The target is an HTH cro/C1-type domain-containing protein from Bacillales.

Target sequence: MGKIKSNLHILMGEKKIRSINQLSKDTGISRPTLTRIYNDQSDRIEFETIYKLCNFFECSIGELFTIVEDDQE

Starting nanobody, numbered sequentially along the chain: QVQLVESGGGLVQAGGSLRLSCAASRRIDFAIVMAWFRQAPGKEREFVAKITWYYGTTTYGDSVKGRFTISRDNAEYLVYLQMDSLKPEDTAVYYCAAKTINYPARGDTDYGYWGQGTQVTVSS

The two are predicted to dock like this:
């Protein structure tokens, strides 16, 4: 079964954004929302949040989120 | 399905100005970056300028910084390139390009949509 994981940590590193607080200031997205995305703890995300992040990082939704397999045998 | 159409190219004397326009054929709800590139005969395609759609963040190539300005008109789904202090070295075919939320792109050359180009010629 696949699980959706965010690449927010990778994108922040590439753009040299060093904290969730800074990303929140730069994007206008709340710190709790960004923290949940960063830690893969979001159950749902507003479409506007996805669009803001893709715009800020100049990436597609597939670069922002990936499906990974969490099944290990 | 997104088609990009450039206009505003032409012949201009050195030191002059031109404004290029790029129109998208469909709503831009899914566009995230619009950009201008140029290519002179015998040279590789060169990045000129880009603008992000939501935040309006602009970036310029080193050779045009301070002379060119990219802007957008949300109501008309238009992107402009204002070119001032033109030099003969600016002579090229100028292309509009777009990146959307649905298509992955890495680097400046991974734009999913391209216009056919408009010729700009700067005479000395």
């Amino acid at each position: 079964m696949g699980k959706i994981k965010s690449n927010l940590h990778i994108l922040m590193g590439e753009k040299k954004i060093r904290s969730i607080n800074q990303l929140s200031k730069d994007t206008g997205i709340s710190r709790p929302t960004l923290t949940r995305i960063y830690n893969d703890q979001s159950d749902r995300i507003e479409f506007e949040t996805i669009y803001k992040l893709c715009n800020f990082f100049e990436c597609s939704i597939g670069e922002l989120f990936t499906i990974v397999e969490d099944d290990q045998e | 399905q997104v088609q990009l159409v450039e206009s505003g190219g032409g012949l201009v004397q050195a030191g002059g100005s031109l404004r290029l326009s790029c129109a998208a054929s469909r709503r831009i709800d899914f566009a995230i970056v619009m950009a201008w590139f140029r290519q002179a005969p015998g040279k590789e395609r060169e990045f000129v300028a880009k603008i992000t759609w939501y935040y309006g963040t602009t970036t310029y190539g080193d050779s045009v910084k301070g002379r060119f300005t990219i802007s957008r008109d949300n109501a008309e789904y238009l992107v402009y390139l204002q070119m001032d202090s033109l030099k003969p070295e600016d002579t090229a075919v100028y292309y509009c390009a777009a990146k959307t939320i649905n298509y992955p792109a890495r680097g400046d050359t991974d734009y999913g949509y391209w216009g056919q180009g408009t010729q700009v010629t700067v005479s000395s």

All structures and binding effects described here are computed, not measured.

What happens when the nanobody takes Val33Arg in CDR1?

Prediction: The mutation is computed to be unfavorable. Val33 rests against target Glu58, and with arginine the nanobody cannot be placed reliably on the target. Arginine could in principle pair with glutamate, but its long, charged side chain may fit poorly here.

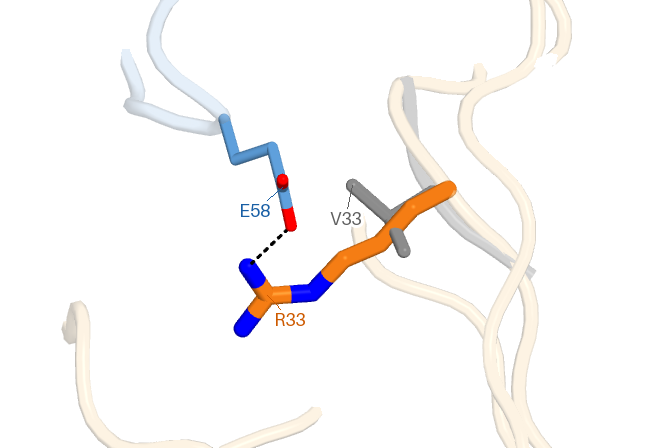
Val33Arg beside target Glu58, with the old side chain in gray, the new one in orange and the target in blue. Throughout, dashed lines are the polar contacts of just the one model drawn; the text goes by what most predictions agree on, which may be fewer bonds.

How does the starting design respond to Ile28Leu in CDR1 and Tyr54Ser in CDR2?

Prediction: This pair is computed to be strongly unfavorable, and no dependable complex emerges. Ile28 has no lasting target contact, whereas Tyr54 lies against target Tyr51, Lys52 and Asn55. Serine is too small to cover that surface, making it the likelier cause, though the mutations are not separated.

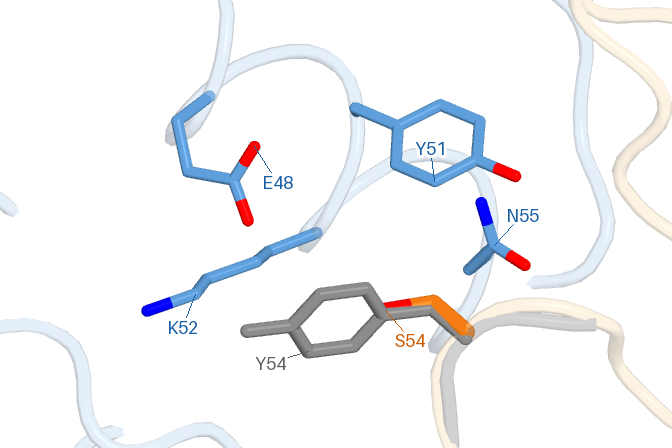
Tyr54Ser with target Glu48, Tyr51, Lys52 and Asn55.

What about Asp29Asn and Ala31Thr in CDR1, with Thr52Pro in CDR2?

Prediction: The candidate is computed to be highly unfavorable, with an uncertain binding position. In the starting design, Asp29 makes no steady contact, the Ala31 backbone hydrogen-bonds to target Tyr51, and Thr52 meets target Glu58. Proline restricts the backbone and might distort CDR2, but any of the three could contribute.

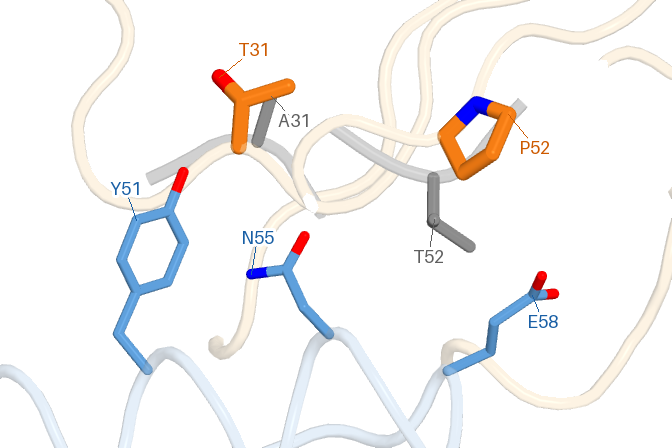
Ala31Thr and Thr52Pro near target Tyr51, Asn55 and Glu58.

How do Ile32Leu, Tyr55Phe and Thr100Gly fare, one in each CDR?

Prediction: Together they are computed to be unfavorable, and their new contacts cannot be trusted. Ile32 nestles among target Tyr51, Cys54, Asn55, Glu58 and Cys59. Tyr55 hydrogen-bonds to the backbone of target Thr27, while Thr100 only grazes target Ser60. Leucine branches differently, phenylalanine lacks the hydroxyl, and glycine loosens the backbone, so each has a plausible cost.

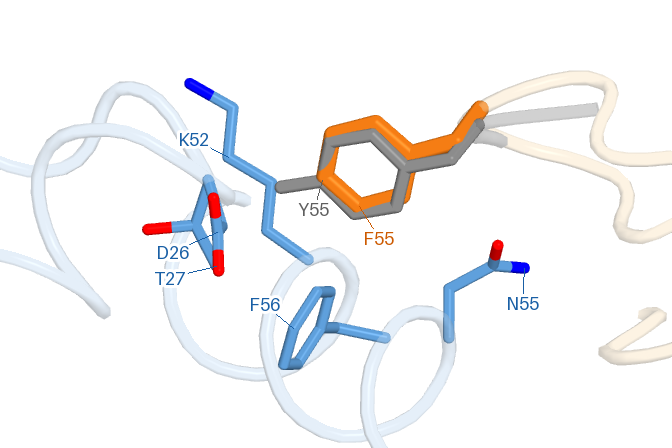
Tyr55Phe with target Asp26, Thr27, Lys52, Asn55 and Phe56.

What follows from Tyr54Met in CDR2 with Tyr103Arg and Pro104Arg in CDR3?

Prediction: Relative to the start, this set is computed to be unfavorable, and no convincing arrangement is found. Methionine replaces the flat ring lying against target Tyr51, Lys52 and Asn55 with a flexible chain. Tyr103 and Pro104 only brush target Ser60, although putting two positive charges there could also disturb the loop.

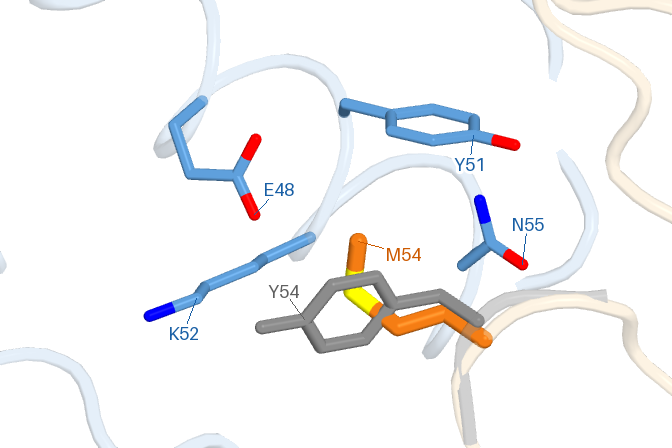
Tyr54Met among target Glu48, Tyr51, Lys52 and Asn55.

What does Lys99Arg in CDR3 do alone?

Prediction: It is computed to be roughly neutral and is not kept. Lysine and arginine are both positive, and each makes only glancing contact with target Glu58, consistent with the similar result.

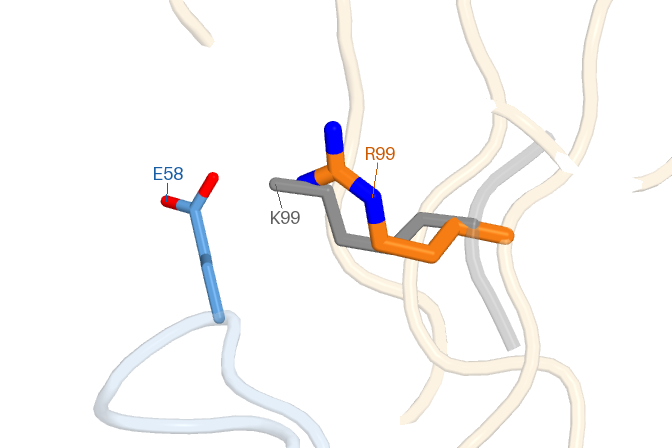
Lys99Arg beside target Glu58.

How does the nanobody take to Ala31Leu in CDR1, Trp53Arg in CDR2 and Pro104Thr in CDR3?

Prediction: The combination is computed to be strongly unfavorable, leaving the complex poorly defined. Originally, the backbones of Ala31 and Trp53 hydrogen-bond to target Tyr51 and Asn55, respectively, and Pro104 skims target Ser60. Losing the large aromatic group or the rigid proline might alter the loops, but no single cause is established.

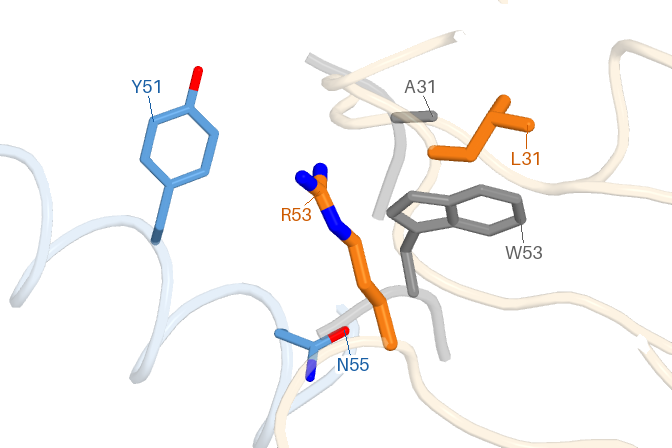
Trp53Arg and Ala31Leu with target Tyr51 and Asn55.

What is the effect of Ile32Tyr in CDR1?

Prediction: On its own, this mutation is computed to be very unfavorable. Isoleucine fits where the target helix carrying Tyr51, Cys54 and Asn55 meets the loop carrying Glu58 and Cys59. With tyrosine, no reliable placement remains, suggesting that this niche cannot hold a large, rigid ring.

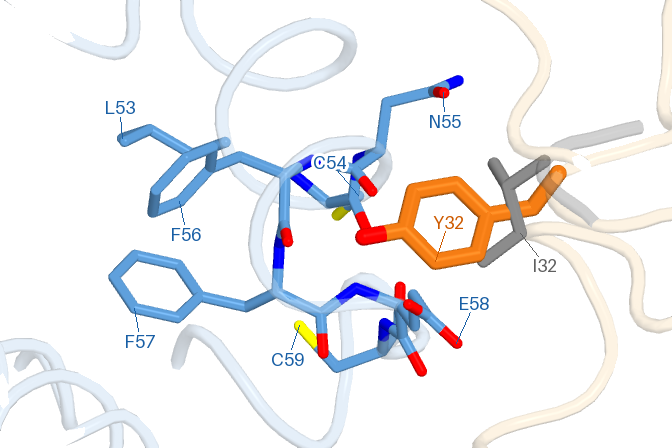
Ile32Tyr laid onto the earlier design's pose, with target residues including Cys54, Asn55, Glu58 and Cys59.

What if CDR2 receives Thr52His, Tyr54Ile and Tyr55His?

Prediction: These mutations are computed to be unfavorable by a wide margin, and the binding geometry becomes uncertain. Thr52 contacts target Glu58, and the two tyrosines together cover target Thr27, Tyr51, Lys52, Asn55 and Phe56. Smaller replacements probably cover that patch less well, though histidine at binder position 52 may share the blame.

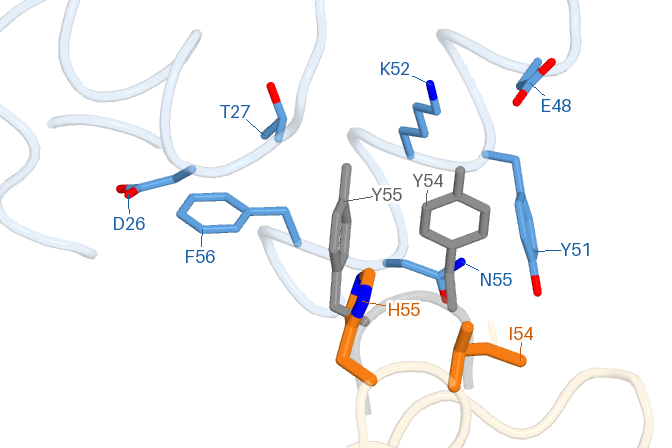
Tyr55His and Tyr54Ile with target residues including Thr27, Tyr51, Lys52, Asn55 and Phe56.

How does Thr100Ile in CDR3 compare with the starting design?

Prediction: The change is computed to be strongly unfavorable, so the start remains the best design so far. Thr100 has only a faint contact with target Ser60, yet the isoleucine candidate yields no credible complex. The contacts do not explain so large an effect.

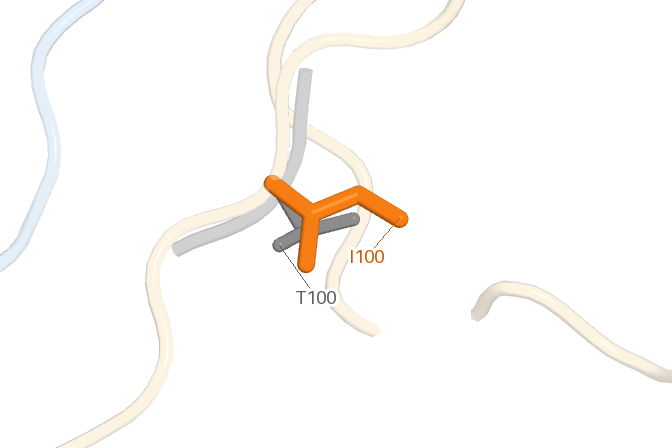
Thr100Ile laid onto the earlier design's pose, with no target residue close enough to be drawn.

What comes of Asn102Phe in CDR3?

Prediction: It is computed to be favorable, and this candidate becomes the best design so far. Asn102 has no steady partner, while phenylalanine lightly touches target Ile61, a suitably nonpolar neighbor. Farther along the loop, binder Arg106 gains salt bridges to target Glu14 and Glu63 and settles against target Cys59. Part of the benefit may therefore come from a shift in how CDR3 sits.

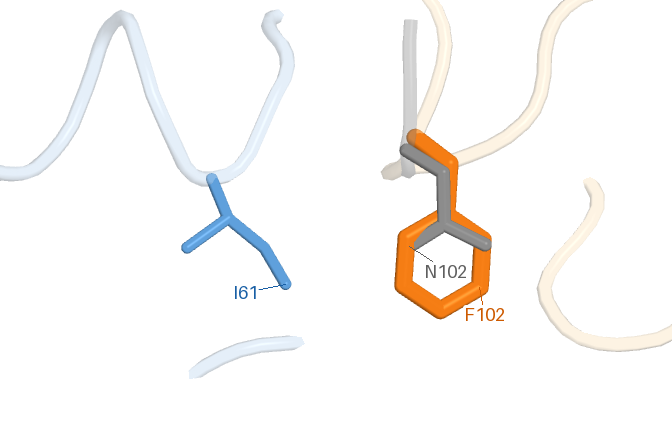
Asn102Phe beside target Ile61.

With Phe102 kept, how do Ile32Lys in CDR1 and Thr52Leu and Trp53Leu in CDR2 perform?

Prediction: The trio is computed to be unfavorable and is dropped. Lys32 only grazes target Tyr51 and Asn55, giving up isoleucine's close packing and a backbone hydrogen bond to target Asn55. Leu52 still meets target Glu58, but Leu53 loses the light contacts that tryptophan has in the best design so far. Binder Val33 also loses its packing against target Glu58, and binder Arg106 its hold on target Cys59 and Glu63. A charge in the snug site at binder position 32 is a plausible cause, though it is not tested alone.

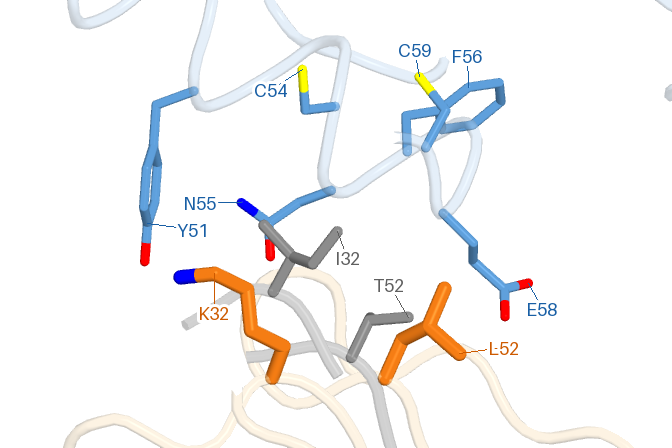
Ile32Lys and Thr52Leu with target residues including Tyr51, Cys54, Asn55 and Glu58.

What results from Phe30Leu in CDR1 with Ile101Phe and Pro104Gly in CDR3?

Prediction: Against the best design so far, the candidate is computed to be unfavorable and is set aside. Phe101 keeps isoleucine's contacts with target Tyr51 and Cys54 and the backbone-to-backbone hydrogen bond with target Ile61, while adding packing against target Ile50 and Ile61. Binder positions 30 and 104 stay at the fringe. Binder Arg106 reaches target Leu11, but binder Ile32 loses target Cys59. The contacts give no clear explanation, and broader contact evidently does not guarantee better predicted binding.

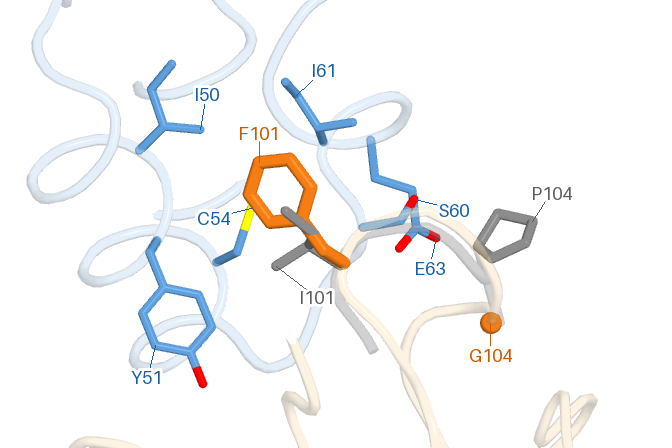
Ile101Phe and Pro104Gly with target Ile50, Tyr51, Cys54, Ser60, Ile61 and Glu63.

Where do Ala31Leu in CDR1, Thr52Gln in CDR2 and Thr109Asp in CDR3 lead?

Prediction: This set is computed to be favorable, and all three mutations are carried forward. Like threonine, Gln52 lies against target Glu58, but it also hydrogen-bonds to that residue and to the backbone of target Phe56. Leu31 preserves the backbone bond to target Tyr51, and binder position 109 has no steady contact before or after. Glutamine's longer reach and polar amide offer a reasonable explanation, although its share cannot be isolated.

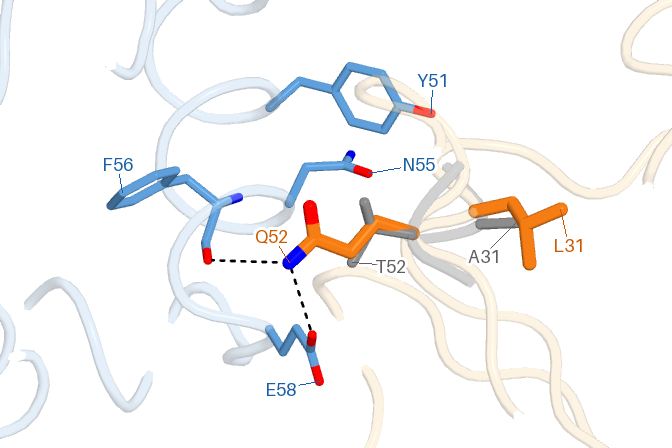
Thr52Gln and Ala31Leu with target Tyr51, Asn55, Phe56 and Glu58.

How does that design respond to Ile101Met and Ala105Arg in CDR3?

Prediction: The pair is computed to be favorable and joins the best design so far. In the preceding design, Ile101 rests against target Cys54; methionine extends this to target Ile50 and Tyr51 while retaining the backbone bond with target Ile61. Its flexible, nonpolar chain may adapt well to this surface. Arg105, like alanine, only brushes target Glu63. Binder Phe102 now sits more closely against target Ile61, while binder Arg106 loses a backbone hydrogen bond to target Glu63. Either mutation could underlie the gain.

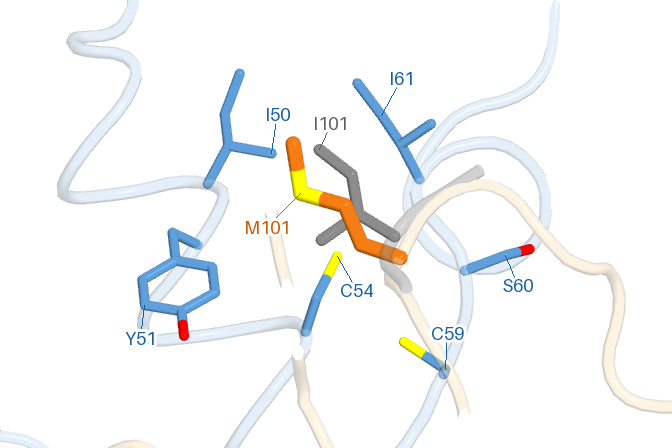
Ile101Met with target residues including Ile50, Tyr51, Cys54 and Ile61.

What happens on adding Phe30Gly and Val33Leu in CDR1 and Lys99Arg in CDR3?

Prediction: Together the three are computed to be favorable, and they are kept. Gly30 gives up most of phenylalanine's contact with target Tyr51. Leu33 lies against target Glu58 as valine does, and Arg99, like lysine, scarcely reaches it. Binder Met101 shifts its packing from target Ile50 to Ile61. Lys99Arg alone is about neutral in the starting design, which hints at a role for the CDR1 mutations, but the contacts do not settle the reason.

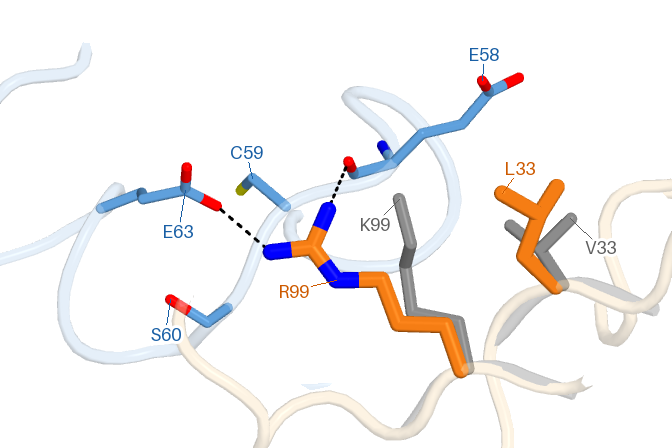
Val33Leu and Lys99Arg with target Glu58, Cys59, Ser60 and Glu63.

Which design is best overall?

Prediction: The nanobody carrying Phe30Gly, Ala31Leu, Val33Leu, Thr52Gln, Lys99Arg, Ile101Met, Asn102Phe, Ala105Arg and Thr109Asp is computed to be far more favorable than the start. Its interface is modelled with confidence, and here its Arg105 forms a salt bridge with target Glu63.

Its sequence: QVQLVESGGGLVQAGGSLRLSCAASRRIDGLILMAWFRQAPGKEREFVAKIQWYYGTTTYGDSVKGRFTISRDNAEYLVYLQMDSLKPEDTAVYYCAARTMFYPRRGDDDYGYWGQGTQVTVSS

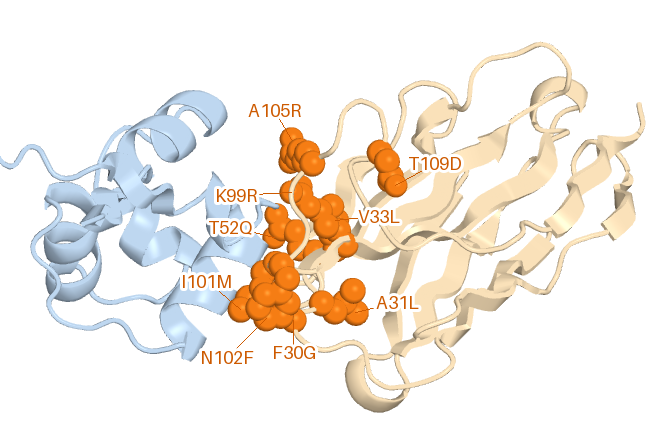
The whole final complex, with the target in pale blue, the binder in pale orange and side chains that differ from the start as orange spheres.

What does this target want from a binder?

The predictions favor isoleucine at binder position 32, between the target's helix and loop, and tyrosines at 54 and 55 around target Lys52 and Asn55. Backbone hydrogen bonds from binder positions 31, 53 and 101 anchor all three CDRs. Around target Glu58, the favored binder offers a nonpolar side chain at 33, a salt bridge from Lys50 and a hydrogen-bonding glutamine at 52. In CDR3, it presents flexible, nonpolar Met101 and aromatic Phe102 to target Ile61, and a positive charge to target Glu63. Of the retained mutations, only Asn102Phe shows a predicted benefit on its own.

The predictions argue against tyrosine at binder position 32, arginine at 33 and isoleucine at 100. With less certainty, because these mutations come in groups, they also discourage lysine at 32, proline at 52 and replacing the aromatic residues at 53 to 55.